# Editing a minibinder against a Chloroflexota N-acetyltransferase

The target, an N-acetyltransferase family protein from Chloroflexota: MTSGSVRVHIRDATLCDLPAMTTIYADAVEHTLATLDTSTPTLESRTEWFHHHDDRHSVLVADMAGKVIGWASVSAWSDKGGYRDTAEASVYVAPEWHRQGIGKTLLTELASRAQSIGLHVLLARISTTNQTSLNMVRGIGFGDVGTMREVGHKFGKPVDVQVLQMLLDGQPDASHSR

The starting 65-residue binder: MLEDIMEEFREEANREYRRARRVARRNPNPESRRLLRELARAFLAEYAELQEEFERLAERLRRRR

The predicted pose of the binder on its target:
Amino acid sequence: MTSGSVRVHIRDATLCDLPAMTTIYADAVEHTLATLDTSTPTLESRTEWFHHHDDRHSVLVADMAGKVIGWASVSAWSDKGGYRDTAEASVYVAPEWHRQGIGKTLLTELASRAQSIGLHVLLARISTTNQTSLNMVRGIGFGDVGTMREVGHKFGKPVDVQVLQMLLDGQPDASHSR
Amino acid sequence: MLEDIMEEFREEANREYRRARRVARRNPNPESRRLLRELARAFLAEYAELQEEFERLAERLRRRR
Repeated sequence: MTSGSVRVHIRDATLCDLPAMTTIYADAVEHTLATLDTSTPTLESRTEWFHHHDDRHSVLVADMAGKVIGWASVSAWSDKGGYRDTAEASVYVAPEWHRQGIGKTLLTELASRAQSIGLHVLLARISTTNQTSLNMVRGIGFGDVGTMREVGHKFGKPVDVQVLQMLLDGQPDASHSR
Repeated sequence: MLEDIMEEFREEANREYRRARRVARRNPNPESRRLLRELARAFLAEYAELQEEFERLAERLRRRR
């Protein structure tokens, strides 16, 4: 984040943040491979999505002088009990604020919150063509798991998805930390 | 000011929503889930009305200049 001119505050999302979050997400759906969702989101659909985020699955917003300019979330990886401490991270930033470190700031705080709450693994799925996001998540500690070839389809073309993960415990256990 | 009213609404709505969400998760049944959805819809609708009123007032003030 640029120091010295505009301060961005990372905070928990509230119900009333959903309209702005929906606008940001809709732009990603319409114009990018940041999500493989292809349906225009509605406030109702995103509110339903929000209902599924409990105290262990943070949703954060980047707030600049009262304006939401980005958001991030962790969502449960699976309903199966063995995955209870594994979540998937997602980050979205309004287009005019891209490449100013807001995504990194959001994801760093999200990971810190997830660790303090007791989640063990964060997963990320990123289109292989999104080198900026890949570099960002690698820079904060995500390691590569592998490439899922052609698992997505958007804009008339197949999409390859890189899977990455980060282990979040505070214990020095080399078999799990790296 | 109008921004303080908006902030108080956001804070109250968030408190009530989180309470209802906690209840729905502890007692997962069709009734508690329906009430959660109805509460969220009501707060979001009222928030949209407040934002429209705020914008109408701001537009009126700009026209006076």

The binder's two helices lay across a mostly helical site. On the target, Thr14, Leu15, Cys16 and Pro19 formed a largely nonpolar patch beside a stretch from Leu43 to Asp54, which offered acidic and aromatic side chains. Nothing was measured: all structures and binding effects here were computed. Each step edited the baseline, the best design up to that point.

## Step 1: tyrosine 47 to tryptophan

The binder's Tyr47 rested against the target's Cys16. With tryptophan there, predicted affinity stayed about the same. The larger ring kept the contact and added a hydrogen bond to that cysteine's backbone, but the edit was not retained.

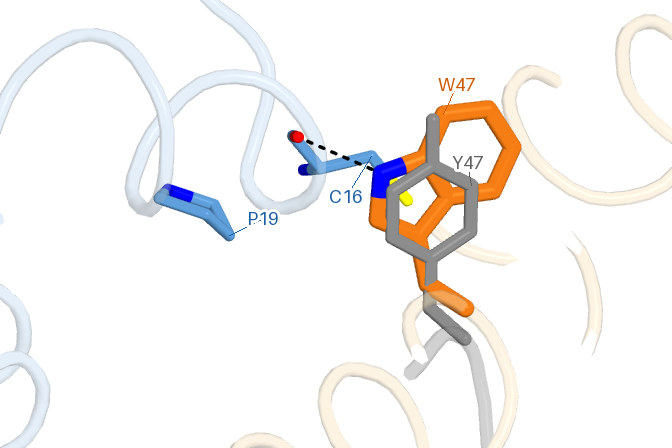
Tyrosine 47 to tryptophan near the target's Cys16 and Pro19, with the old side chain gray, the new one orange and target residues blue. The close-ups each come from a single predicted structure, whose polar contacts are dashed; the discussion ignores those that don't recur across predictions.

## Step 2: alanine 40 to phenylalanine

The binder's Ala40 touched the target's Leu15. The phenylalanine variant was predicted to bind far worse. It had no reliable placement on the target, perhaps because a ring could not fit where a methyl group had sat.

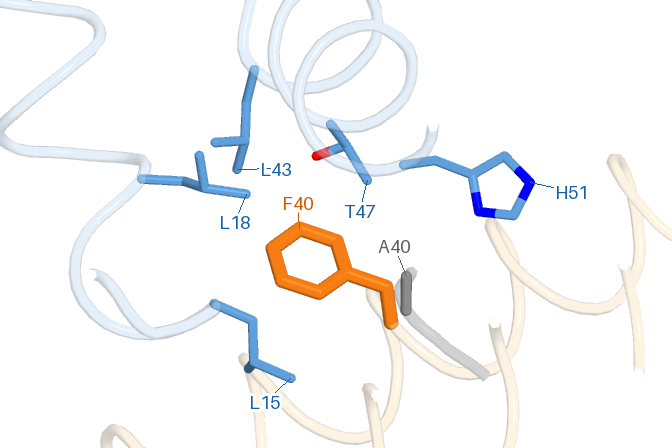
Alanine 40 to phenylalanine beside the target's Leu15, Thr47 and His51.

## Step 3: arginine 21 to histidine, leucine 36 to isoleucine

Both original residues touched the target's His51, and Arg21 also hydrogen-bonded to the target backbone at Phe50 and His53. Following these edits, the binder was expected to hold less tightly. It shifted, and its new His21 bonded to His51 instead of the backbone, while its Ile36 and Tyr17 lost hold of His51. Histidine may have been too short, though either edit could be responsible.

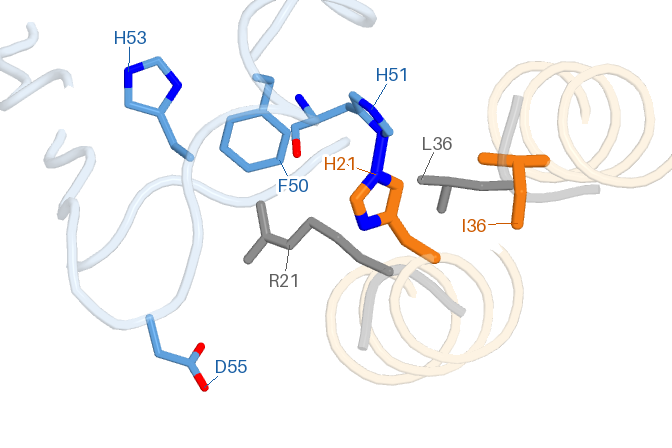
Arginine 21 to histidine and leucine 36 to isoleucine, with the target's Phe50, His51 and His53.

## Step 4: phenylalanine 9 to leucine, asparagine 14 to threonine

The binder's Phe9 lay against the target's Cys16, and its Asn14 against the target's Thr14. Predicted affinity fell sharply, and no convincing complex emerged. Both replacements had less reach, but their effects could not be separated.

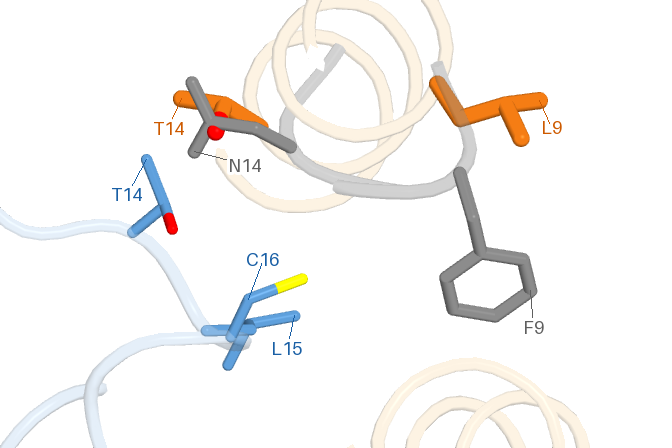
Phenylalanine 9 to leucine and asparagine 14 to threonine, near the target's Thr14, Leu15 and Cys16.

## Step 5: phenylalanine 9 to alanine, arginine 21 to lysine

Phe9 covered the target's Cys16, while Arg21 reached the target backbone at Phe50 and His53. Together, the edits greatly lowered modelled affinity and left the binder's position uncertain. Alanine removed a whole ring, whereas lysine kept a long, positive side chain, making position 9 the likelier cause.

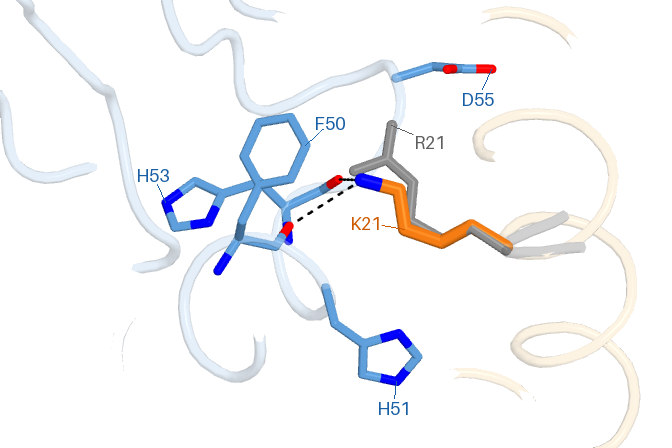
Arginine 21 to lysine beside the target's Phe50, His51 and His53.

## Step 6: arginine 25 to histidine, alanine 40 to methionine

Arg25 touched the target's Asp54, and Ala40 the target's Leu15. This variant was predicted to bind much worse and found no dependable docking position. Crowding at position 40 would fit step 2, although the histidine may have contributed.

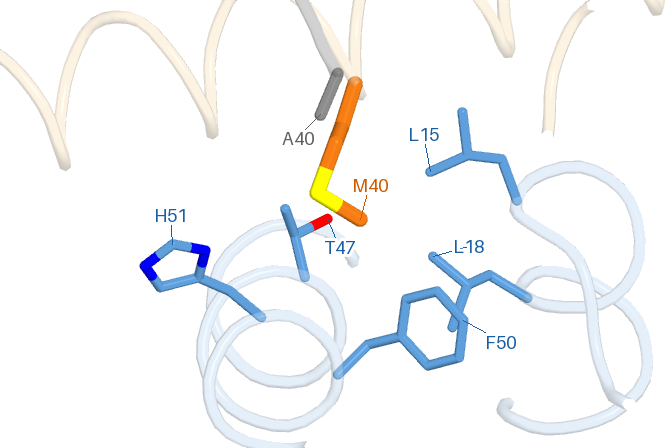
Alanine 40 to methionine among the target's Leu15, Thr47, Phe50 and His51.

## Step 7: leucine 39 to threonine, arginine 62 to alanine

Neither binder residue touched the target consistently. Following these edits, the binder was expected to hold more tightly, and this became the baseline. The replacements made no steady contacts either, and the binder's Phe43 eased away from the target's Leu15. The contacts did not explain the gain.

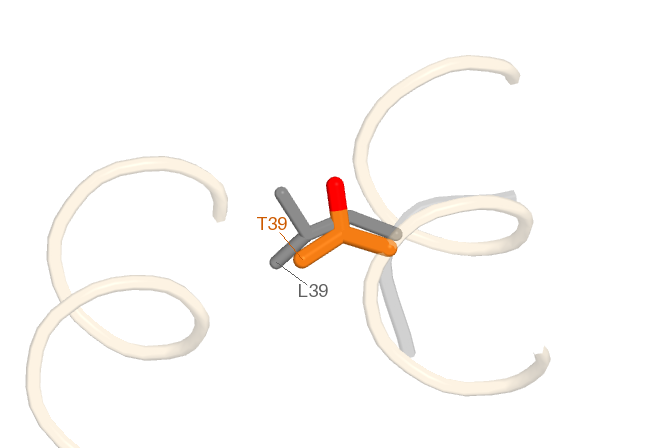
Leucine 39 to threonine, with no target residue near enough to draw.

## Step 8: arginine 10 to tyrosine

The binder's Arg10 lay against the target's Cys16. With tyrosine, predicted affinity dropped steeply. The ring still touched Cys16, but the binder's Phe9, Asn14 and Tyr17 lost their respective contacts with the target's Cys16, Thr14 and Phe50. New contacts elsewhere, including a salt bridge to the target's Asp55, did not compensate. A rigid ring may have disturbed packing that flexible arginine allowed.

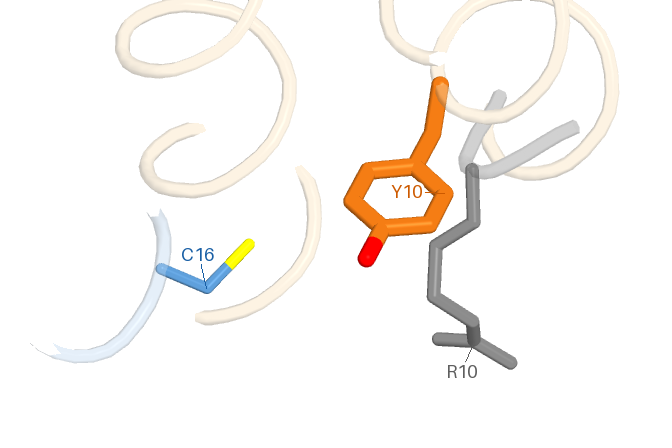
Arginine 10 to tyrosine, superimposed beside the target's Cys16.

## Step 9: phenylalanine 9 to lysine, asparagine 14 to leucine

Phe9 and Asn14 met the target's Cys16 and Thr14, respectively. These edits greatly reduced computed affinity. The binder shifted: its Lys9 made no lasting contact, its Leu14 moved onto Cys16, and its Arg10 let go of that cysteine. A charged side chain probably suited this nonpolar patch poorly, though losing the asparagine could also have mattered.

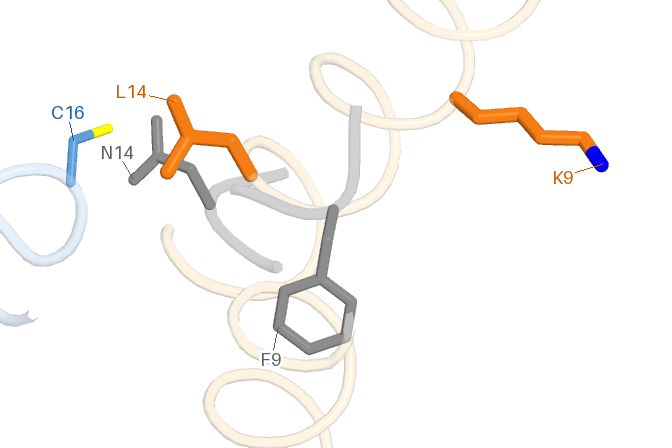
Phenylalanine 9 to lysine and asparagine 14 to leucine, superimposed near the target's Cys16.

## Step 10: tyrosine 17 to isoleucine, phenylalanine 43 to tyrosine

The binder's Tyr17 nestled against the target's Leu15, Phe50 and His51, hydrogen-bonding to the last, while the binder's Phe43 only grazed Leu15. The variant was predicted to bind far worse, with no trustworthy arrangement on the target. Losing Tyr17's ring and hydroxyl seemed the likelier cause, but neither edit was tested alone.

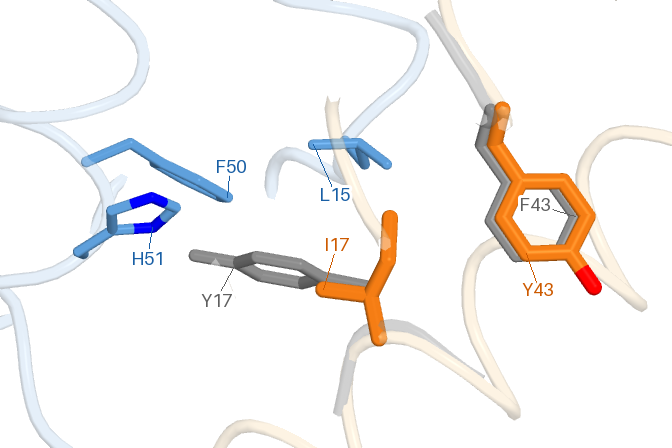
Tyrosine 17 to isoleucine and phenylalanine 43 to tyrosine, superimposed near the target's Leu15, Phe50 and His51.

## Step 11: arginine 18 to methionine

The binder's Arg18 had no steady target contact. With methionine, the binder was expected to hold more tightly, and the edit joined the baseline. Met18 made no steady contact itself, but the binder's Asn14 gained a hydrogen bond to the backbone of the target's Leu15, while Ala40 lost touch with that leucine. The benefit may have come indirectly, through how the first helix settled.

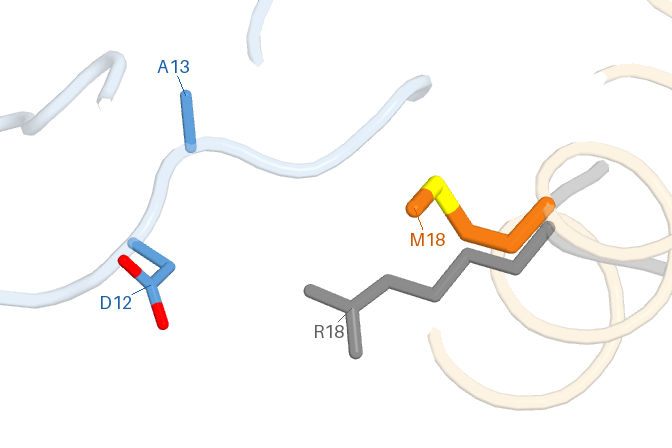
Arginine 18 to methionine near the target's Asp12 and Ala13.

## Step 12: asparagine 14 to glutamine, arginine 33 to lysine

Asn14 now touched the target's Thr14 and bonded to the Leu15 backbone, while the binder's Arg33 had no regular partner. Predicted affinity plunged, and the complex could not be modelled with confidence. Glutamine's extra carbon may have carried its amide past the backbone, though the lysine was also a suspect.

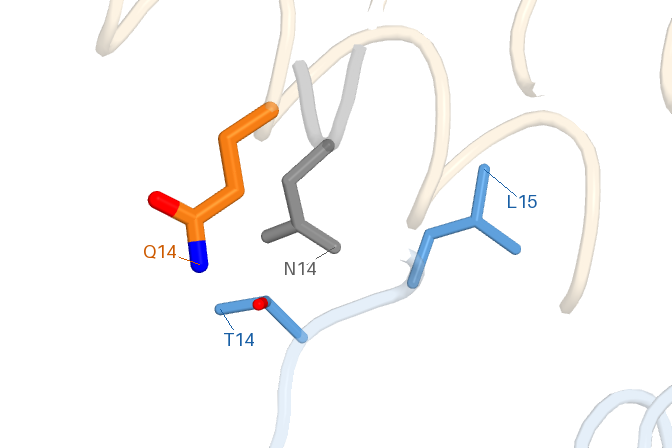
Asparagine 14 to glutamine, superimposed beside the target's Thr14 and Leu15.

## Step 13: glutamate 3 to aspartate, arginine 33 to lysine

Neither binder residue had a lasting target contact. These edits left modelled affinity essentially unchanged and were not kept. Both preserved charge and added no contacts. Since Lys33 was tolerated here, glutamine was the probable cause in step 12.

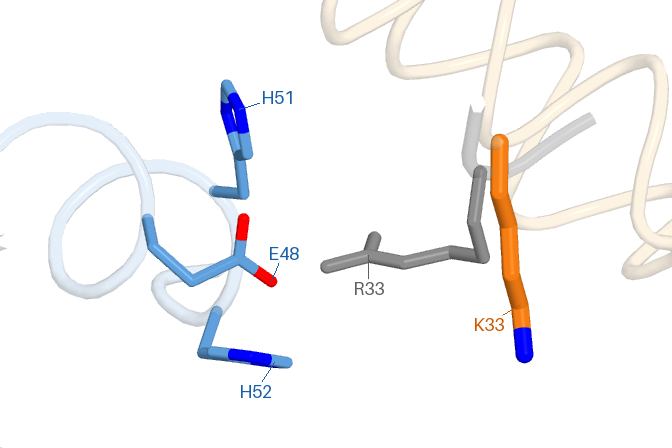
Arginine 33 to lysine near the target's Glu48, His51 and His52.

## Step 14: tyrosine 17 to phenylalanine, arginine 37 to histidine

Tyr17 hydrogen-bonded to the target's His51, and Arg37 formed a salt bridge with the target's Glu48. The variant was predicted to bind worse. Phe17 packed against the target's Leu15, Thr47 and Phe50 but lost His51. His37 traded the salt bridge for a hydrogen bond and nearby packing, and the binder's Arg21 lost its bond to the Phe50 backbone. Extra packing apparently could not replace these polar links, though the blame could not be divided.

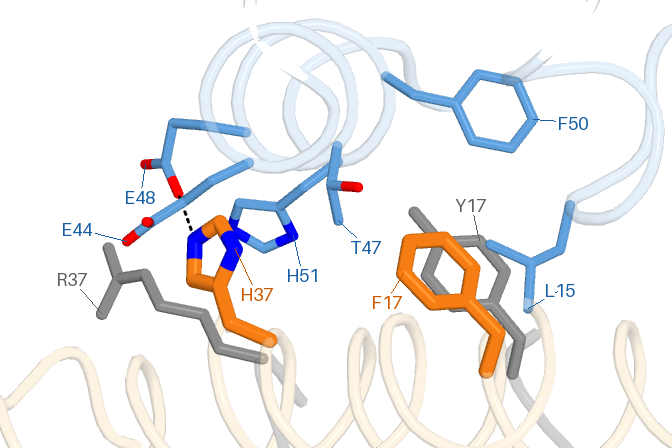
Tyrosine 17 to phenylalanine and arginine 37 to histidine, with the target's Leu15, Glu48, Phe50 and His51.

## Step 15: arginine 25 to glutamate

Arg25 touched the target's Asp54 and bonded to the His53 backbone. With glutamate, the binder was expected to hold about as tightly, so the baseline stood. Glu25 kept the Asp54 contact but lost the bond and sat near the target's similarly charged Asp55. Tolerance of a charge reversal suggested that this position contributed little.

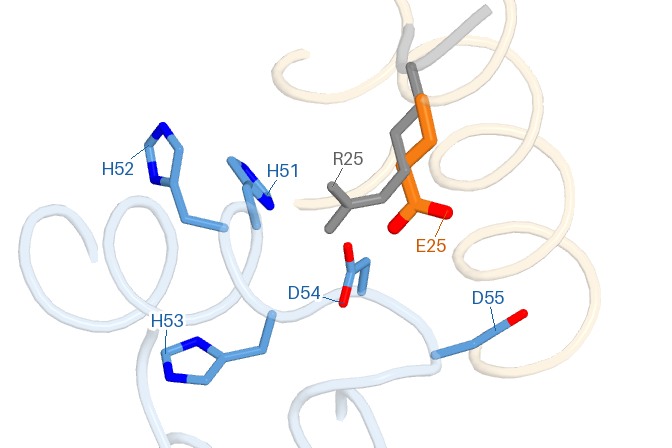
Arginine 25 to glutamate beside the target's His53, Asp54 and Asp55.

## Step 16: arginine 21 to lysine, glutamate 59 to arginine

Arg21 touched the target's His51 and bonded to the backbone at Phe50 and His53, while the binder's Glu59 had no steady contact. Predicted affinity held about level, and the edits were not adopted. Lys21 preserved all three interactions, Arg59 added none, and the binder's Arg25 gained a salt bridge to the target's Asp55. Lysine's adequacy here pointed again to the loss of Phe9 in step 5.

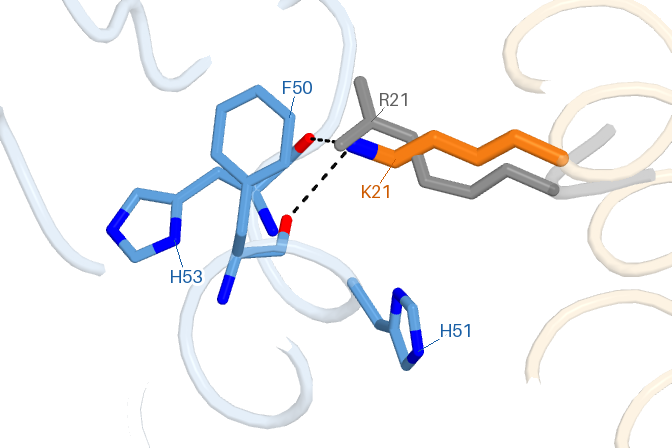
Arginine 21 to lysine with the target's Phe50, His51 and His53.

## The resulting design

The best design came from step 11: MLEDIMEEFREEANREYMRARRVARRNPNPESRRLLRETARAFLAEYAELQEEFERLAERLARRR

It carried arginine 18 to methionine, leucine 39 to threonine and arginine 62 to alanine, none in steady contact with the target. Its interface was confidently modelled, and it was predicted to bind better than the start.

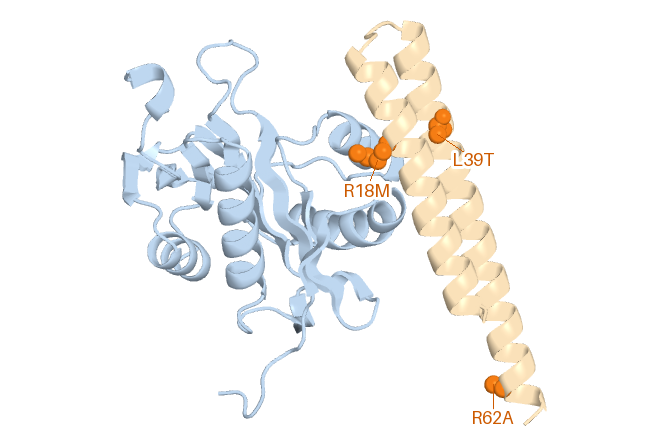
The final complex, with the target pale blue, the binder pale orange and the changed side chains as orange spheres.

## What this target wants

Around the target's Thr14, Leu15 and Cys16, the predictions favored the binder's existing Phe9, a flexible Arg10 and the short amide of Asn14, although positions 9 and 14 were only edited in pairs. Binder position 47 accepted tyrosine or tryptophan, and the binder's Leu44, never edited, covered the nonpolar patch.

Around the target's Phe50, His51 and His53, they favored tyrosine at binder position 17, with both ring and hydroxyl, and a long, positive hydrogen-bond donor at 21. Paired edits also supported keeping the binder's Leu36 against His51 and its Arg37 opposite the target's Glu48.

The predictions argued against bulk at binder position 40, tyrosine at 10, and giving up polar links for extra packing. They favored preserving the central contacts and exploring positions outside them.